# Reshaping a minibinder's interface with a bacterial UPF0033 protein

The target was a bacterial UPF0033 domain-containing protein, and the starting design was a 91-residue helical minibinder.

Target sequence: MVNLIVDAKGLACPLPIVKAKKGIDSLEAGQIMEVLTTDKGSMKDFQAWVHQTKHELIEAKEDQGVFTFTVKKRS

Starting design: DNEEKKELYKKISKIIEKIKEKLKKKGSDKGDDKAKKIIVIYIERIAEKAPSKDERSLEFIIRILNSLPNKSFKDEEYIETLEFLLSLISQ

Folding the sequences together gives this model.
């Protein structure tokens, strides 16, 4: 169940992860955010970001230039 | 070892100086003086806290910082990016 969708398509680094951080700060622990991006560096950036913040990256996929990241907020 | 972290500190310092130089070039705009002061305060804080961070964190911080000198970001986007970095480095 996705609790928040953040549309960051068309934005260049670092704005997609900046918007993702703002989105997940509005959530409670265990809630799920989906982020849409088109920036080619997003896969690397989101993997690094969730690793450092201890959030869970449930899914990361790319389809026709659109990246979708499903992130579960941890404590 | 410390040798790789020293190189990362050098990179951070160079990027910060580039940001400061770009702020001087854009200093002719009215009403921007408050935003420039905030940006300088934030980048100085990032530099101050960087030595306490591990190599992986520094590499991520460098990637984000390196995106700033080459972009025509609005003042809000600069400040938001720096606040993001400060939140990471304070953890």
């Amino acid at each position: 169940m996705v609790n928040l969708i953040v549309d960051a398509k068309g934005l260049a680094c670092p704005l997609p992860i900046v918007k993702a951080k703002k989105g997940i700060d509005s959530l409670e622990a265990g809630q799920i955010m989906e982020v849409l991006t088109t920036d080619k560096g997003s896969m690397k950036d989101f993997q690094a970001w969730v690793h450092q913040t201890k959030h869970e990256l449930i899914e990361a996929k790319e389809d026709q230039g659109v990246f979708t990241f499903t992130v579960k907020k941890r404590s | 070892d410390n040798e790789e972290k020293k190189e990362l500190y050098k990179k951070i310092s160079k990027i910060i100086e580039k940001i400061k130089e770009k702020l001087k070039k854009k200093g002719s705009d009215k009403g921007d003086d408050k935003a420039k002061k905030i940006i300088v305060i934030y980048i100085e804080r990032i530099a101050e806290k960087a030595p306490s961070k591990d190599e992986r964190s520094l590499e991520f911080i460098i990637r984000i910082l390196n995106s700033l000198p080459n972009k025509s970001f609005k003042d809000e986007e600069y400040i938001e990016t720096l606040e993001f970095l400060l939140s990471l480095i304070s953890q």

The binder met the target with helices 3 and 4. Its F60 and F84 lay on a largely hydrophobic patch around target I17 and W49, while I64, S67, E77 and T81 covered target C13, P14 and L15. Binder R63 and E80 formed salt bridges with target D45 and K22, and R56 hydrogen-bonded to target H51.

All structures and outcomes here came from computational prediction, not measurement. Substitutions always refer to the binder, and each mutant was built on, and compared with, the best design so far.

## The rim near target H51

R56L/F73M ranked higher than the start and was carried forward. In helix 3, leucine still rested on target H51 but gave up arginine's hydrogen bond. Loop residue 73, which had no steady contact as phenylalanine, reached target P14 and L15 as methionine, and binder T81 picked up target V18. The added nonpolar contact may have helped, though neither substitution was tested alone.

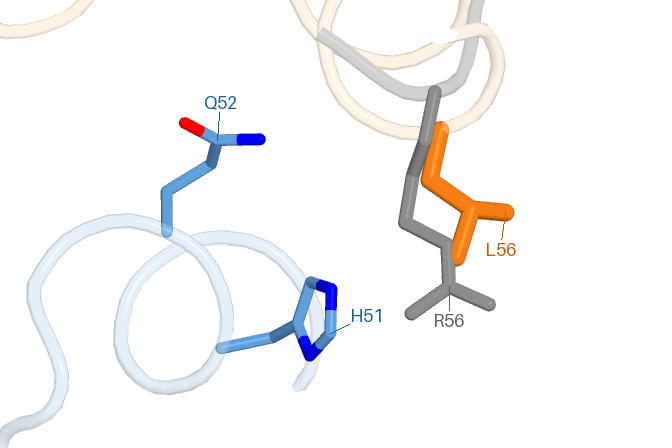
R56L beside target H51 and Q52, with the old side chain gray, the new one orange and target residues blue. Here and below, any dashes link polar atoms that lie close in one sampled model; the text follows the consensus of the predictions, so the two can differ.

L56Q/E77M was computed to be unfavorable and was dropped. Glutamine restored a hydrogen bond to target H51, and methionine in helix 4 touched target L15 as glutamate had. Binder T81, however, lost target V18. An extra hydrogen bond did not ensure a gain, perhaps because exposed polar groups already bond well with water.

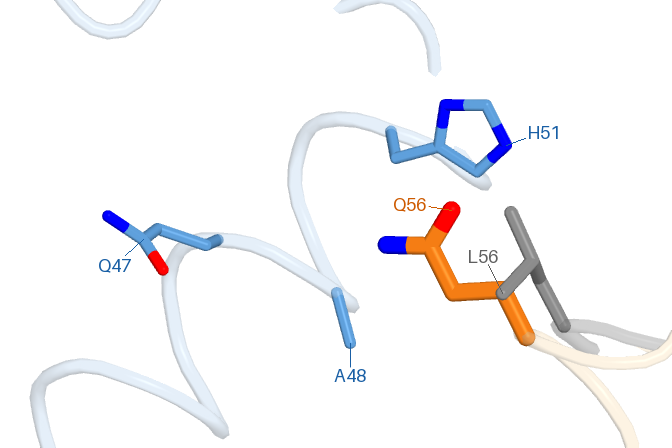
L56Q with target Q47, A48 and H51.

## The central patch and its borders

R63K/F84D ranked far lower, and the binder could no longer be placed confidently on the target. R63 had paired with target D45, while F84 had nestled among target I17, V18, K21 and W49. Lysine kept the positive charge, but aspartate put a charge where a hydrophobic ring had been, a plausible source of the penalty.

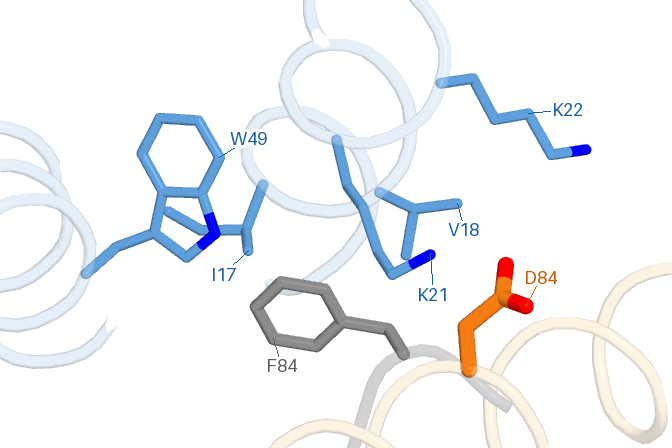
F84D with target I17, V18, K21, K22 and W49.

With L56S/S87D, the modelled interaction got stronger, and both substitutions were kept. Serine left target H51 and only grazed target Q52. In helix 4, S87 had scarcely reached target K21, whereas aspartate lay against it and formed a salt bridge. That charge pairing may have outweighed the contact surrendered at 56.

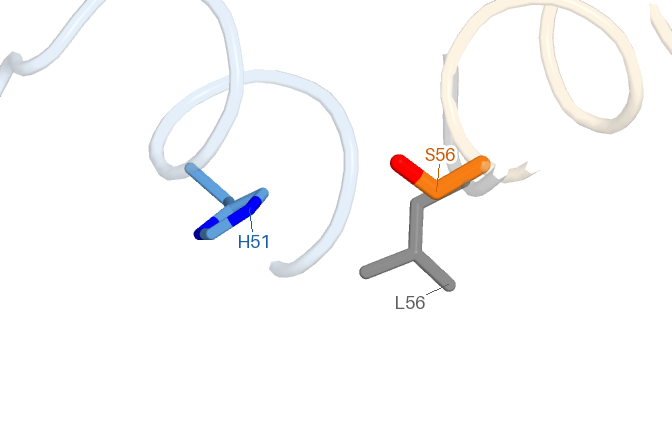
L56S beside target H51.

S67I/F84W was predicted to destabilize the complex severely, leaving no reliable binding mode. S67 had sat against target C13, and F84 in the central patch. Both replacements were bulkier, so crowding was a possible cause, but there were no dependable new contacts to confirm it.

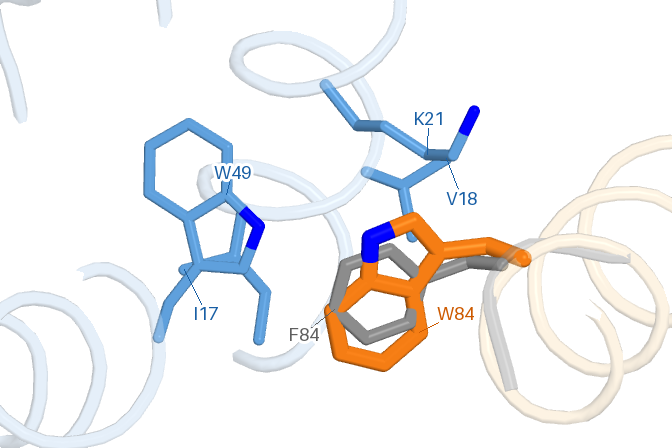
F84W with target I17, V18, K21 and W49.

F60L/E80D ranked higher and became the best design so far. Leucine retained phenylalanine's contacts with target I17, D45, A48 and W49, and aspartate retained the salt bridge to target K22.

Elsewhere, binder D54 gained a hydrogen bond to target H51, E59 a salt bridge to target K44, and R63 a contact with target C13. Binder I64 lost target I17, and D87 lost its salt bridge. The smaller side chains may have let the helices settle differently.

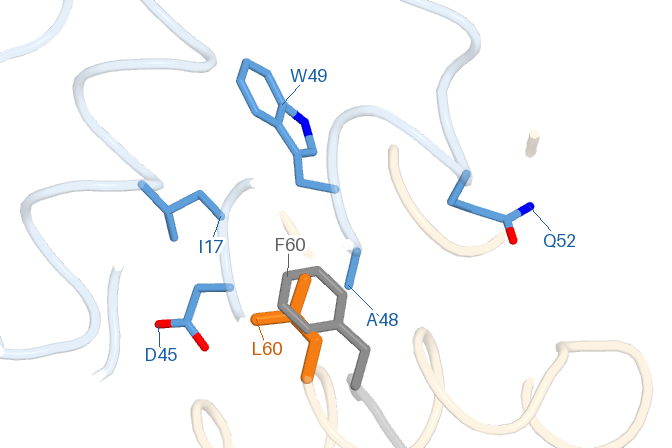
F60L with target I17, D45, A48, W49 and Q52.

R63Y/F84I was computed to be highly unfavorable, and the binder's position became uncertain. R63 had been touching target C13 and G41 and bridging target D39 and D45, acids whose charge tyrosine could not balance. Isoleucine kept position 84 hydrophobic but replaced a flat ring with a shorter, branched shape. Either change could have been responsible.

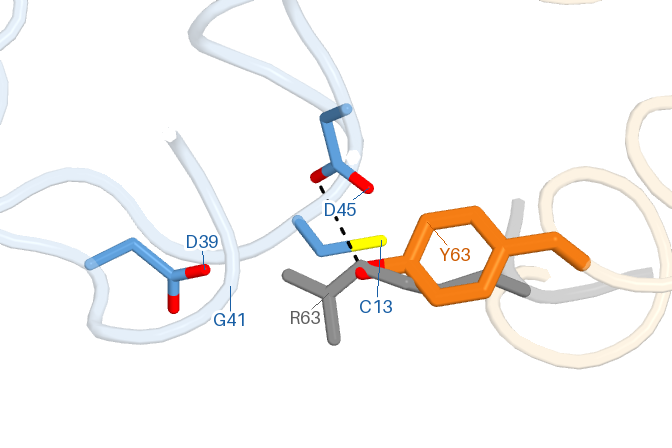
R63Y with target C13, D39, G41 and D45.

## Around target P14

M73F/T81S was predicted to stabilize the complex and was carried forward. Restoring phenylalanine removed the loop's contact with target P14, and serine only brushed target P14 and V18, where threonine had packed. Meanwhile, binder S67 moved from target C13 to P14, E77 gained target P14, and D80 gained target V18. Removing threonine's methyl group may have let these neighbors approach, although the reversion at 73 could also have contributed.

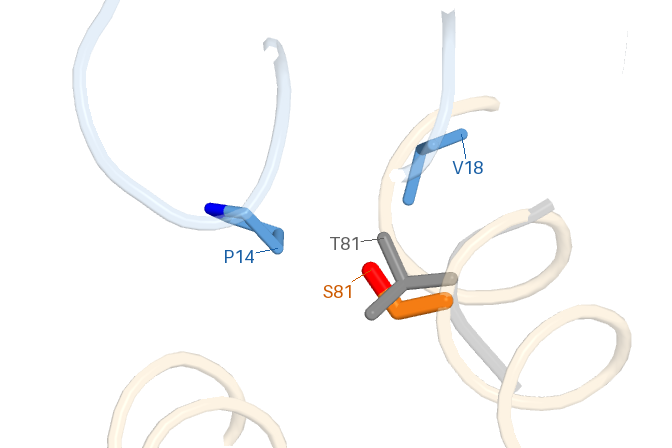
T81S with target P14 and V18.

## Helix 3 near target Q52 and K44

S57A/E59F left the ranking essentially unchanged and was not adopted. Alanine lost serine's hydrogen bond to target Q52 and barely met target A48 and Q52. Phenylalanine lost glutamate's salt bridge to target K44 and found no steady partner, while binder S56 gained target A48. Neither polar link appeared essential.

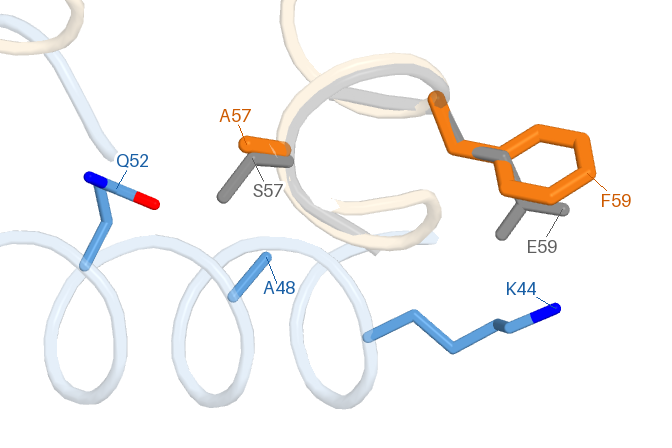
S57A and E59F with target K44, A48 and Q52.

The modelled interaction got much weaker with S57K/S67G. Lysine leaned on target Q52 without serine's hydrogen bond, and glycine, which tends to loosen helices, lost target P14. Binder I64 and F73 gained contacts, but E77 lost target P14, D80 lost target V18, and L88 lost target W49, suggesting a shift across the interface.

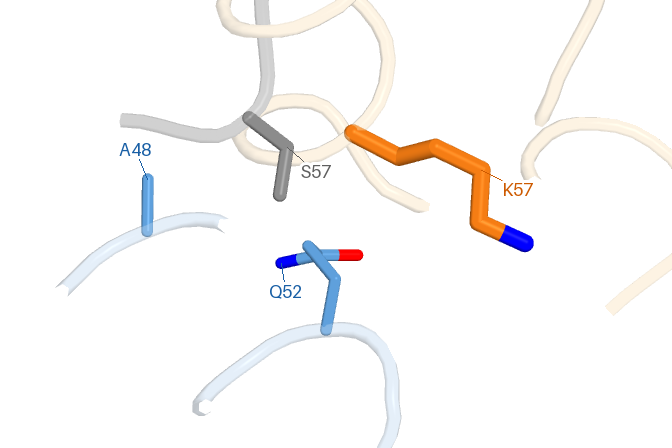
S57K with target A48 and Q52.

I19V/S57K ranked far lower. Position 19, in helix 1, had no steady target contact as either residue, while K57 again traded the hydrogen bond for packing on target Q52. Binder S67 and E77 left target P14 as F73 moved onto it, and E59 lost its salt bridge. Since alanine had been tolerated at 57, lysine's length or charge was a likelier problem than the missing bond, though valine might have disturbed the binder's fold.

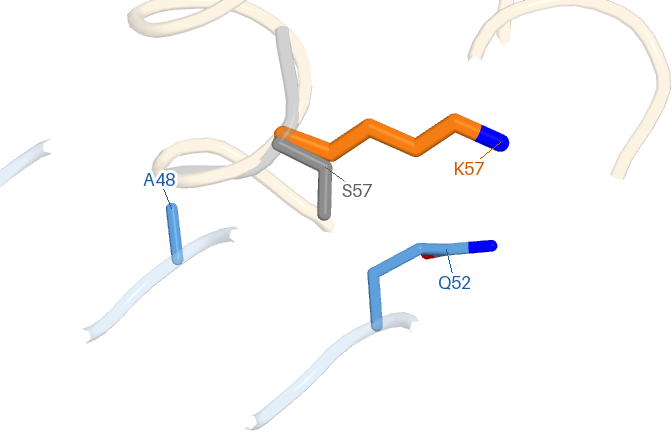
S57K beside target A48 and Q52.

E48R/E59K was computed to be about neutral and was not kept. Binder position 48, in helix 2, made no steady target contact before or after. Reversing the charge at 59 removed the salt bridge to target K44, again suggesting that this pairing contributed little.

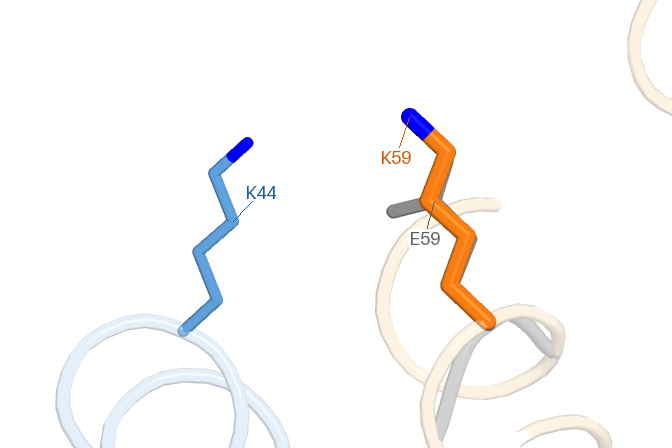
E59K beside target K44.

## Across helices 3 and 4

R63A/S81E was predicted to destabilize the complex greatly. Alanine lost both salt bridges to target D39 and D45 and only skimmed target C13. Glutamate pressed on target V18, which serine had just brushed, bringing charge to a nonpolar surface. Binder E77 lost target P14 and D80 lost target V18. Both the unpaired acids and the larger residue at 81 were plausible costs.

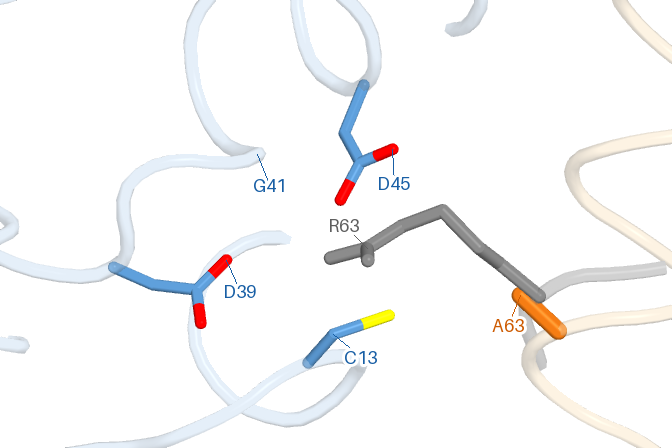
R63A with target C13, D39, G41 and D45.

E59D/F84I ranked much lower. Aspartate preserved the salt bridge to target K44, and binder D87 regained its bridge to target K21. Isoleucine still touched target I17, V18 and K21 but missed W49. Binder L60, S67 and D80 also lost contacts with target I17, P14 and K22, respectively. Because position 59 had tolerated more drastic changes, losing the ring at 84 was the likelier cause.

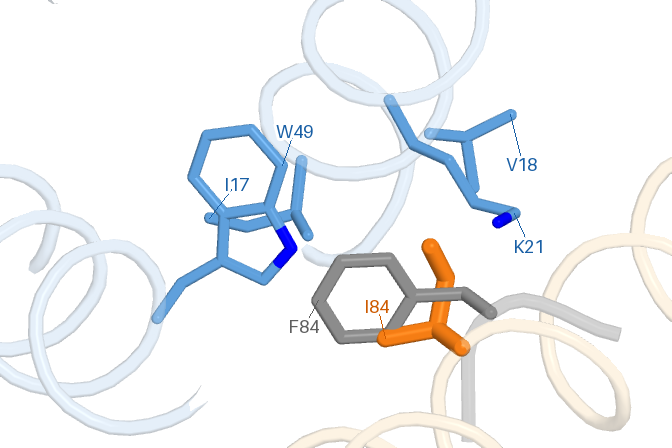
F84I with target I17, V18, K21 and W49.

For S57K/E59R, the modelled interaction got weaker. Lysine again packed on target Q52 without a hydrogen bond, and arginine lost the bridge to target K44. Binder D54 gained a hydrogen bond to target Q52, but S67 and E77 lost target P14 and D80 lost target V18. These losses echoed the earlier K57 mutants, pointing toward the lysine.

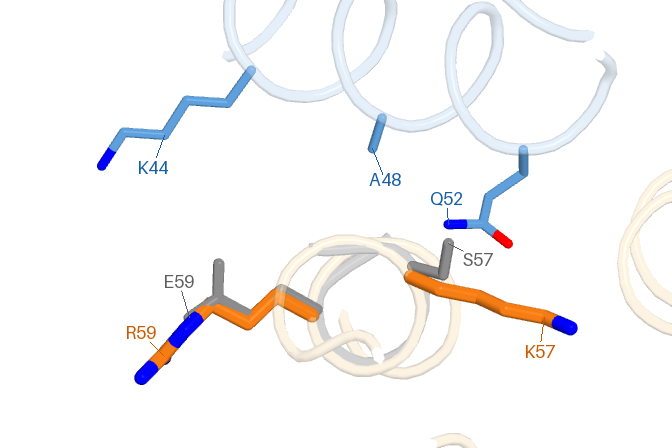
S57K and E59R with target K44, A48 and Q52.

E76H/D87K was computed to be strongly unfavorable. Histidine gave up glutamate's faint contact with target K22. K87 stayed against target K21 and added a salt bridge to target D25, while binder S67 lost target P14 and D80 lost target V18. Replacing two acids near target lysines may have cost more than the new bridge returned.

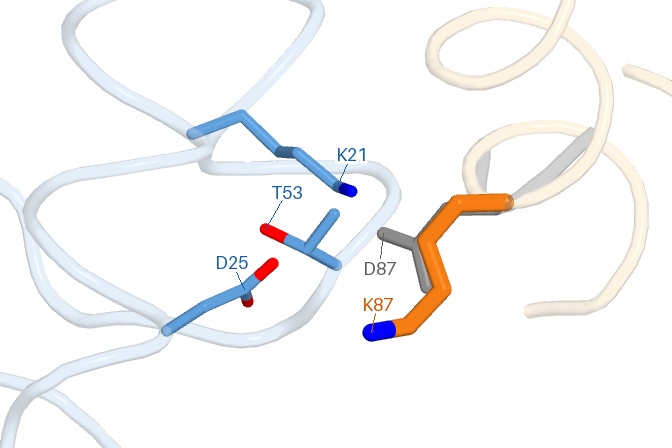
D87K with target K21, D25 and T53.

## The complete interface

The best design overall was the one produced by M73F/T81S. It differed from the start by R56S/F60L/E80D/T81S/S87D, ranked far higher, and had a confidently predicted interface.

Final design: DNEEKKELYKKISKIIEKIKEKLKKKGSDKGDDKAKKIIVIYIERIAEKAPSKDESSLELIIRILNSLPNKSFKDEEYIDSLEFLLDLISQ

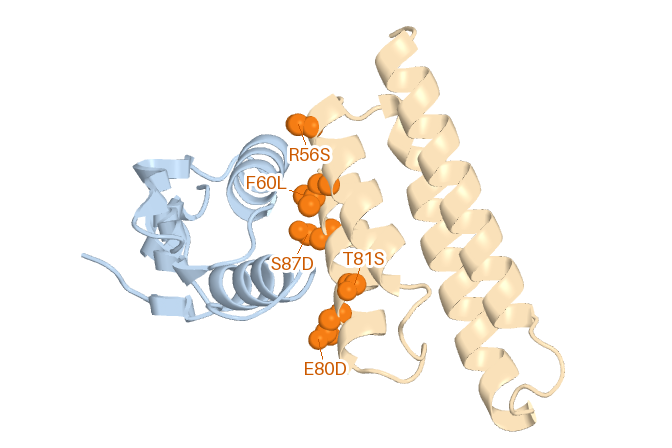
The final complex, with the target pale blue, the binder pale orange and side chains that differ from the start as orange spheres.

## What this target wants from a binder

The predictions favored a hydrophobic center, with binder L60 and F84 on target I17 and W49, F84 also covering target V18, and L88 adjoining target W49. They favored arginine at 63, facing target D39 and D45. Every mutant that replaced F84 or R63 ranked far lower, although each carried a second substitution.

Around that center, the favored arrangement placed binder I64, S67 and E77 on target P14, with small residues at 57 and 81 and aspartates at 80 and 87 facing target K22 and K21. Position 59 was permissive, and position 56 did not need its hydrogen bond to target H51.

The predictions argued against lysine at 57 and against changing the size, shape or charge of F84, and less directly against lysine at 87 or glutamate at 81. A new salt bridge or hydrogen bond at the rim was a poor trade when packing on target P14 or V18 was lost with it.